Target, flavodoxin from Bacillales: MRNILIAYTSMTGNTEELAEIAKVVLTGRGFDVTVKTFDAEAIAAKEFLAYDGILFGTYTYDDGNLPYEIEETYDDLDTVSFTDKVVGVFGSGDSCYYEFCHATDLMAEKFTEVGAHVVDSIVKVDLDAQQADVDRMQAMVNMFCDAIDQRLEDSCA

Starting minibinder: NEEEERILDELVDIMFEFLRLIREVKDAEDKKELKETFRELKLLFRDMRKYAKAGRDDEFRRDYAEFRRIARRMVRRLERLLGRRLDFDL

Here is the predicted structure of the unmutated complex.
């Protein structure tokens, strides 16, 4: 069942734009896509279990801190197993700060700790996305799709 | 336009400073209320950015006025809670 959750939090709209790119690629590949934002609702870690794959987007602020919107979910991930899930991580930040896009690293590490297959390409965008950033986002989402299709094919064996 | 883009850049700096100040607030209920107000500012900013891209200058000005009203209220609350004067150009 090729159902995907795009879950994100965005400060100024930059991370939201990346999520929109992901939705376009996923839809063009024929996946069932649900988009949720922590900016509008709480998204419990156990909700992620209903999906074959998760694309998770976050911004970073200050000393590389997690946004307040995702702190509870980050902690609650310790209570669930992602062994059969594929995860892609993306985000935006400002390269003038020492800890550029560190929240994406924290999320990727957490998903790995709880058993997910995290796509080995975290998309980190400095401020507004440029064409090279769009290309990297599209490439990561295609890798994510390929990983899901491989897992689904393998599970039929 | 260039003036709208300059305003948006200034508001980004203000919003990140608010996040740093919210971290200094110790009371959990006060912090929760500040985070809710901050979420309102985030939504106004994202609308303003869209209006700037679309050339919808009247809507931009309306939301900028609302942003400033909410931000000034937030500054006053932070000053009370932190016990110090804060210097924002609003």
């Amino acid at each position: 069942m090729r159902n995907i959750l795009i879950a994100y939090t965005s400060m100024t709209g930059n991370t939201e734009e990346l999520a929109e790119i992901a939705k376009v690629v996923l839809t063009g590949r024929g996946f069932d896509v649900t988009v949720k934002t922590f900016d509008a609702e709480a998204i419990a870690a156990k909700e992620f279990l209903a999906y074959d794959g998760i694309l998770f987007g976050t911004y970073t602020y200050d000393d590389g801190n997690l946004p307040y919107e995702i702190e509870e979910t980050y902690d609650d991930l310790d209570t669930v197993s992602f062994t059969d899930k594929v995860v892609g991580v993306f985000g935006s930040g400002d390269s003038c700060y020492y800890e550029f896009c560190h929240a994406t690293d924290l999320m990727a590490e957490k998903f790995t700790e709880v058993g997910a297959h995290v796509v080995d390409s975290i998309v980190k965008v400095d401020l507004d996305a440029q064409q090279a950033d769009v290309d990297r986002m599209q490439a990561m989402v295609n890798m994510f799709c390929d990983a899901i299709d491989q897992r689904l094919e393998d599970s039929c064996a | 336009n260039e003036e709208e883009e300059r305003i948006l850049d200034e508001l980004v700096d203000i919003m990140f400073e608010f996040l740093r100040l919210i971290r200094e607030v110790k009371d959990a209920e006060d912090k929760k209320e500040l985070k809710e107000t901050f979420r309102e500012l985030k939504l106004l900013f994202r609308d303003m950015r869209k209006y700037a891209k679309a050339g919808r200058d009247d809507e931009f000005r309306r939301d900028y006025a609302e942003f400033r009203r909410i931000a000034r209220r937030m500054v006053r609350r932070l000053e009370r809670l932190l016990g110090r004067r804060l210097d924002f150009d609003l």

All structures and effects on binding described here are computed, and none has been measured.

## Mutant 1

R39Q is about level with the starting design by the score, so the start remains the current lead. Binder Arg39 hydrogen-bonds to the backbone of target Phe38 and Asp39, whereas glutamine bonds to target Glu69, apparently an even trade.

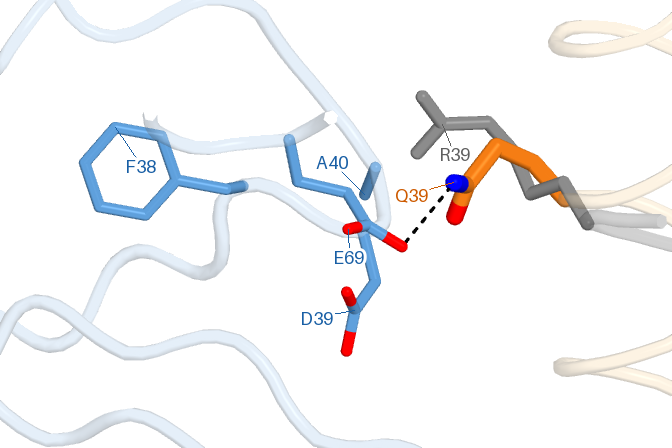
R39Q, with the old side chain in gray, the new one in orange, and target Phe38, Asp39 and Glu69 in blue. Here and below, any dashes link polar atoms that lie close in one sampled model; the description keeps to bonds found in a majority of the models.

## Mutant 2

L19M+R39Q+L43R+K53Q is superior by the score and becomes the current lead. On binder helix 1, Met19 keeps leucine's contacts with target Tyr61 and Tyr68, exchanges Met11 for Tyr59 and Pro67, and adds a backbone hydrogen bond to Tyr61. On helix 2, Gln39 bonds to target Tyr68 and Glu69, Arg43 has no stable partner, and Gln53 gives up a salt bridge to target Glu17. Flexible methionine may suit the tyrosines, but its contribution is not isolated.

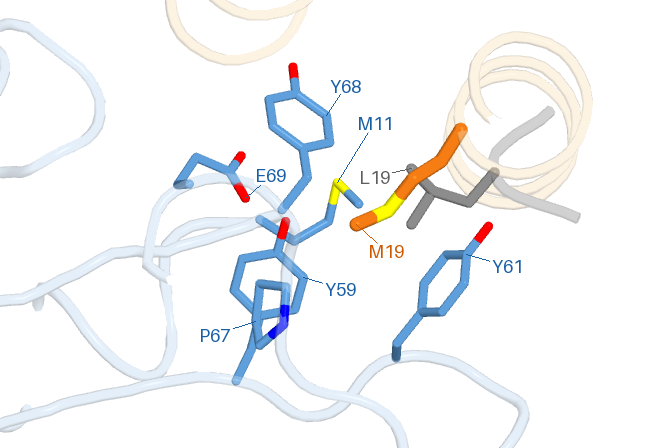
L19M beside target Met11, Tyr59, Tyr61, Pro67 and Tyr68.

## Mutant 3

By the score, M19V+R20Q+Q39E+R46I is inferior to the current lead. The shorter binder Val19 reaches only target Tyr61, to which Gln20 loses a backbone hydrogen bond. Binder Ile46 forfeits salt bridges to target Glu16 and Asp39. Binder Glu39 brings a negative charge close to target Asp39 and Glu69, so repulsion may contribute.

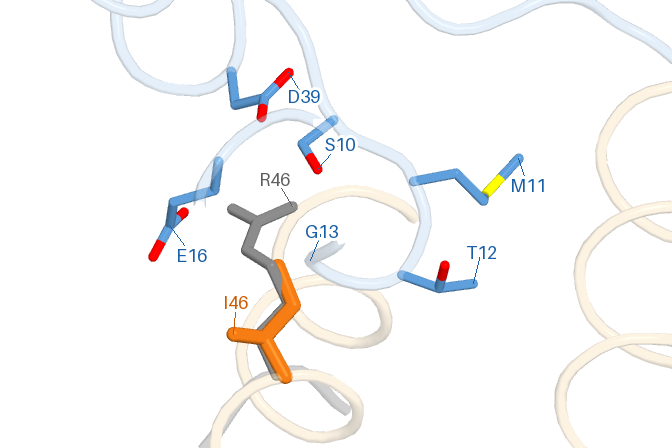
R46I near target Thr12, Gly13, Glu16 and Asp39.

## Mutant 4

M19E+F38Y+Q39E+R46G proves far inferior by the score, and no reliable binding arrangement is predicted. The binder gains acids where it faced the target's tyrosines and carboxylates, and a hydroxyl on the ring that met target Met11. Glycine removes the salt bridges of binder Arg46 and may loosen the helix. Any of these could be responsible.

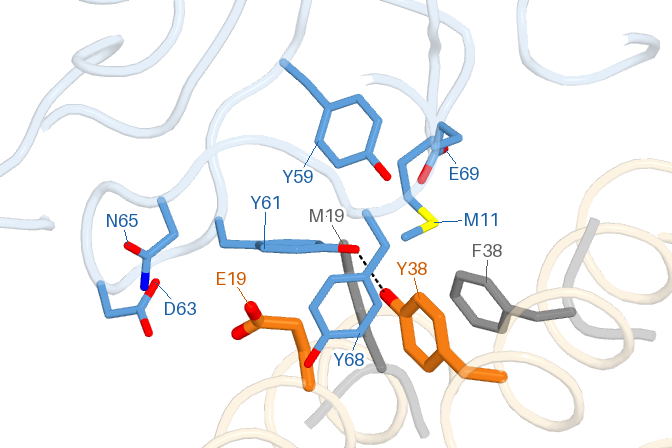
M19E and F38Y with target Met11, Tyr59, Tyr61 and Tyr68.

## Mutant 5

The single edit K42N is far inferior by the score. Lys42, on binder helix 2, hydrogen-bonds to the backbone of target Ser10, lies against Met11, and forms salt bridges with Asp39 and Glu69. Short, neutral asparagine probably cannot span these partners, and the binder can no longer be placed with confidence.

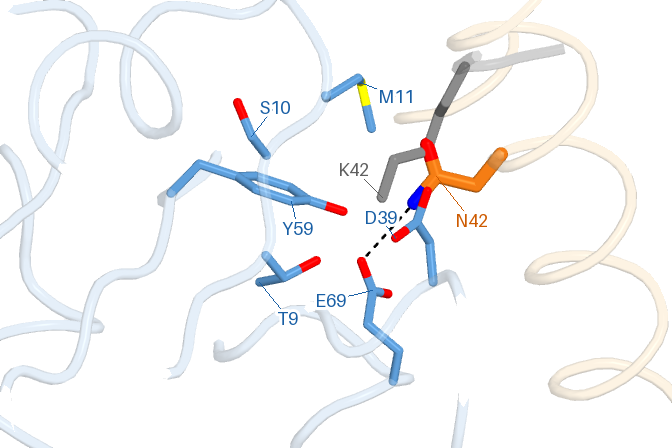
K42N among target Ser10, Met11, Asp39 and Glu69.

## Mutant 6

R46I alone is superior by the score and joins the current lead. Binder Arg46 touched the target loop from Ser10 to Gly13 and paired with Glu16 and Asp39, while isoleucine simply rests against Asp39. Elsewhere, binder Ile22 meets target Tyr68 and several hydrogen bonds rearrange. The local contacts do not explain the gain, but it suggests that mutant 3 suffers from its other edits or their combination.

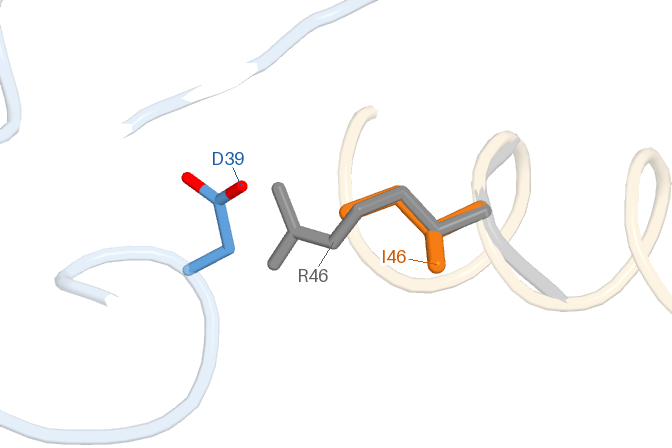
R46I beside target Asp39, with the old binder laid onto the new pose.

## Mutant 7

With M15K+M19L+Q39R+F45Y, the design is far inferior by the score and has no dependable predicted pose. Two edits restore starting residues. The others put a charge and a hydroxyl where binder Met15 and Phe45 touched target Met11, a side chain that plausibly prefers nonpolar neighbors.

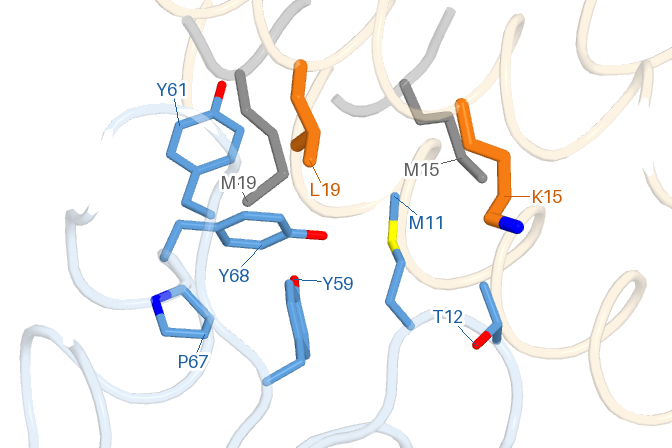
M19L and M15K near target Met11, Thr12, Tyr61 and Tyr68.

## Mutant 8

N1G+R49K+K50R is comparable to the current lead by the score and is not kept. Binder Arg50 gains salt bridges to target Glu16 and Glu20, and binder Lys49 engages target Thr12, Asn14 and Asp128, where arginine met Met11, Thr12 and Glu16. Binder residue 1 stays out of contact. Losses elsewhere, including binder Val12 against target Thr12, may offset the gains.

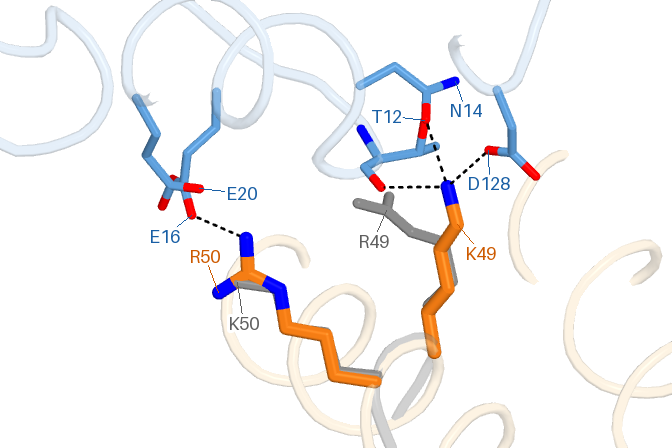
R49K and K50R with target Asn14, Glu16, Glu20 and Asp128, the old binder overlaid on the new pose.

## Mutant 9

M19I+R23G+I46A is far inferior by the score, leaving the binder's placement uncertain. Branched isoleucine replaces the methionine among the target's tyrosines, glycine removes a side chain that met target Asn65 and Tyr68, and alanine shortens the one on target Asp39. The combined loss of packing is a likely cause.

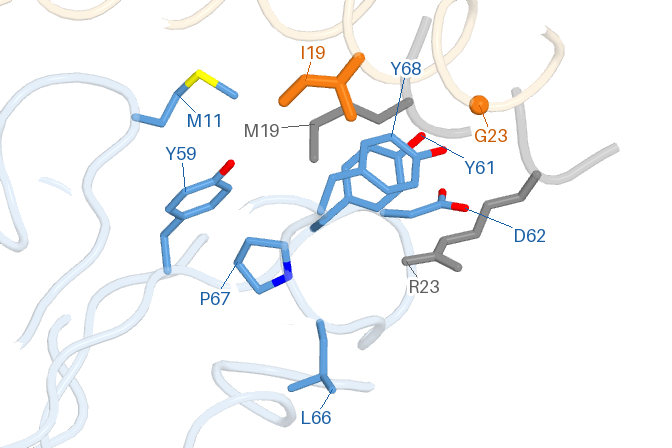
M19I and R23G facing target Tyr59, Tyr61 and Tyr68.

## Mutant 10

N1G+K35M+K50R, superior by the score, becomes the current lead. On binder helix 2, Met35 gives up lysine's salt bridge to target Glu71 and lies against Tyr68 and Glu69. The pose shifts, binder Arg50 pairs with target Glu16 and Glu20, and binder Arg20 pairs with target Asp62. Mutant 8 shares N1G and K50R, which hints that K35M helps, although R49K could have masked a benefit there.

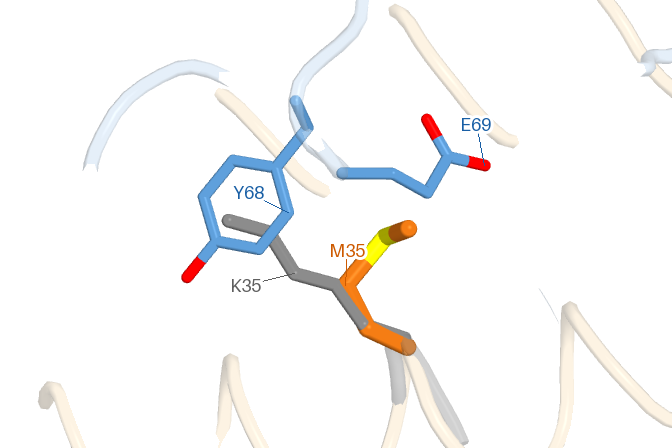
K35M beside target Tyr68 and Glu69, with the old binder laid onto the new pose.

## Mutant 11

F16Y+R20A+K31W+R50Y comes out inferior by the score. Binder Tyr16 still touches target Met11 and Tyr61, and binder Trp31 still touches target Tyr68. Replacing the two arginines, however, removes salt bridges to target Asp62, Glu16 and Glu20, which may be costly on so acidic a surface.

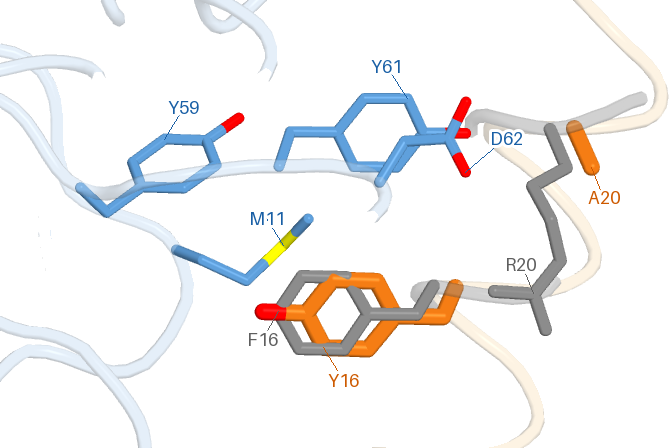
F16Y and R20A near target Met11, Tyr59, Tyr61 and Asp62.

## Mutant 12

By the score, K31Q+M35V+R49E is far inferior, and no convincing complex is predicted. Binder Arg49 hydrogen-bonded to target Thr12 and Asn14 and paired with Asp128, which glutamate would be expected to repel. The other edits both alter side chains that met target Tyr68, so the charge reversal may not act alone.

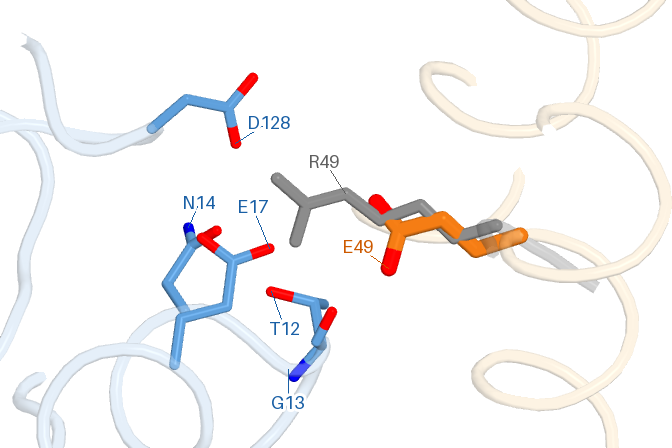
R49E with target Thr12, Asn14, Glu17 and Asp128.

## Mutant 13

M15L+E40R+M74I is superior by the score, and all three edits pass into the current lead. Binder Leu15 only grazes target Met11, against which methionine packed, while binder Met19 gains that contact. Binder positions 40 and 74 make no lasting contact before or after. The contacts offer no clear explanation, though E40R could improve long-range attraction to the acidic target.

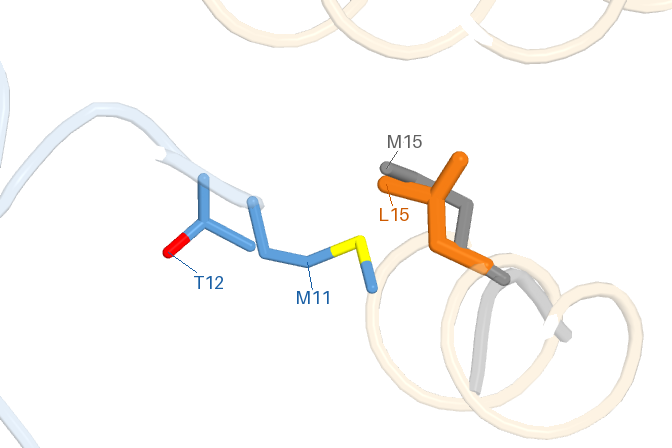
M15L beside target Met11 and Thr12.

## Mutant 14

F16Y+K42I+R50M gives a design far inferior by the score, without a trustworthy pose. Nonpolar residues cannot reproduce the salt bridges from binder Lys42 to target Asp39 and Glu69, or from binder Arg50 to target Glu16 and Glu20. Mutant 5 suggests that losing the lysine could suffice.

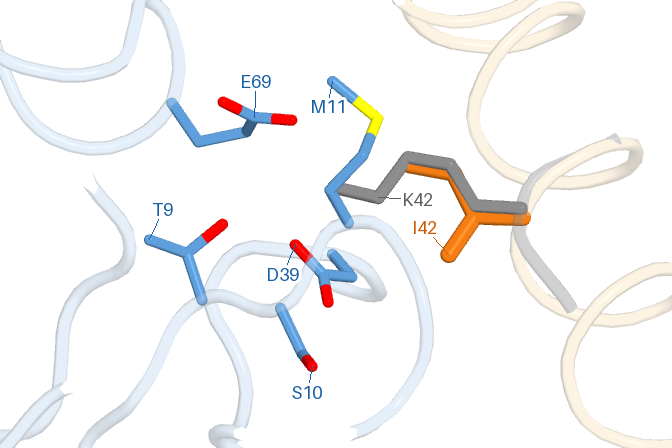
K42I near target Ser10, Met11, Asp39 and Glu69, with the mutant laid onto the earlier pose.

## Mutant 15

V12N+F38G+Q39F+R49Q is far inferior by the score, and the binder docks differently. Its Asn12 leaves target Thr12, and its Gly38 hardly reaches target Met11. Binder position 39 moves from target Asp39 and Glu69 toward Met11, Tyr59 and Tyr61, while binder Gln49 bonds to the backbone of target Phe38, Asp39 and Glu41. These new contacts apparently do not compensate for the old ones.

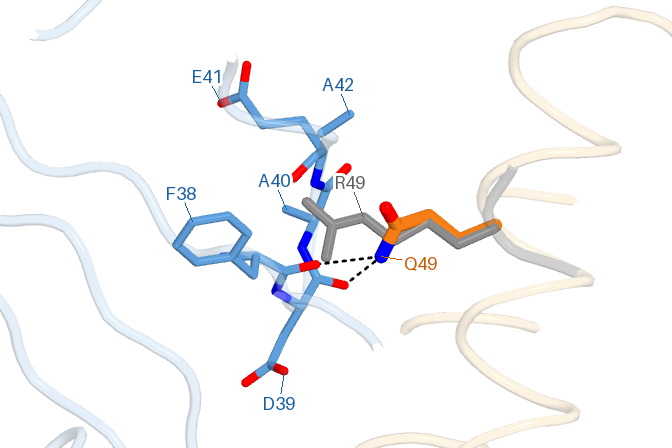
R49Q with target Phe38, Asp39 and Glu41, the old binder overlaid on the new pose.

## Mutant 16

E17M+K42D+F45L is far inferior by the score and yields no well-defined complex. Aspartate puts a negative charge where binder Lys42 paired with target Asp39 and Glu69, probably the main cost. Leucine also replaces the ring that lay on target Thr12, while binder Glu17 had no regular target partner.

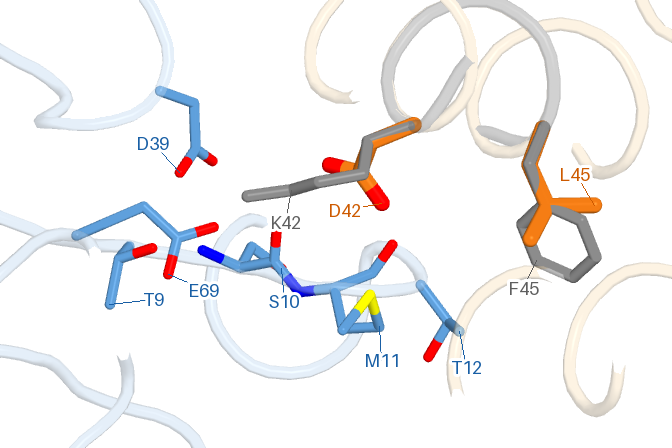
K42D and F45L near target Thr12, Asp39 and Glu69, with the mutant laid onto the earlier pose.

## The final design

Mutant 13 is the best overall, far superior to the start by the score and with a confidently predicted interface. It carries N1G+M15L+L19M+K35M+R39Q+E40R+L43R+R46I+K50R+K53Q+M74I.

Final sequence: GEEEERILDELVDILFEFMRLIREVKDAEDKKELMETFQRLKRLFIDMRRYAQAGRDDEFRRDYAEFRRIARRIVRRLERLLGRRLDFDL

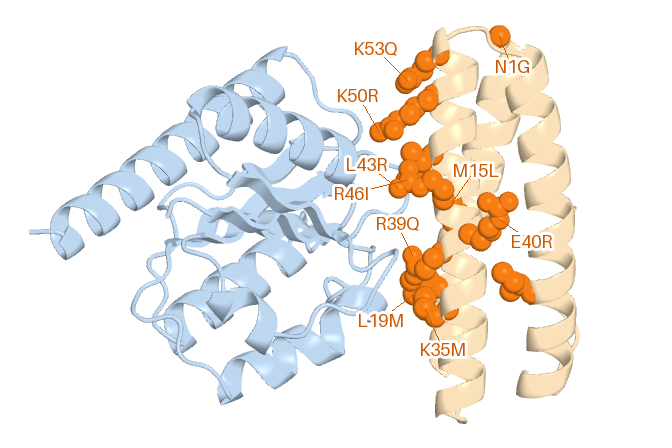
The final complex, with the target in pale blue, the binder in pale orange, and side chains that differ from the start as orange spheres.

## What this target wants

The predictions favor nonpolar packing bordered by positive charge. Binder Lys42, between target Asp39 and Glu69, has the firmest support, since every mutant replacing it is far inferior, including a single edit. Combined edits also support binder Arg49 facing target Glu17 and Asp128, Arg50 facing Glu16 and Glu20, and Arg20 facing Asp62.

For packing, the favored binder covers target Met11 and the nearby tyrosines with Phe16, Met19, Met35 and Phe38, and target Thr12 with Val12, Phe45 and Ile46. Isoleucine is superior to arginine at binder position 46, so not every salt bridge is worth keeping. At position 39, glutamine and arginine serve about equally in the starting design.

The predictions disfavor replacing binder Lys42. Less certainly, because these edits come only in groups, they also disfavor acids at binder positions 19, 39 and 49, polar groups at 15, 38 and 45, and glycine in the contacting helices.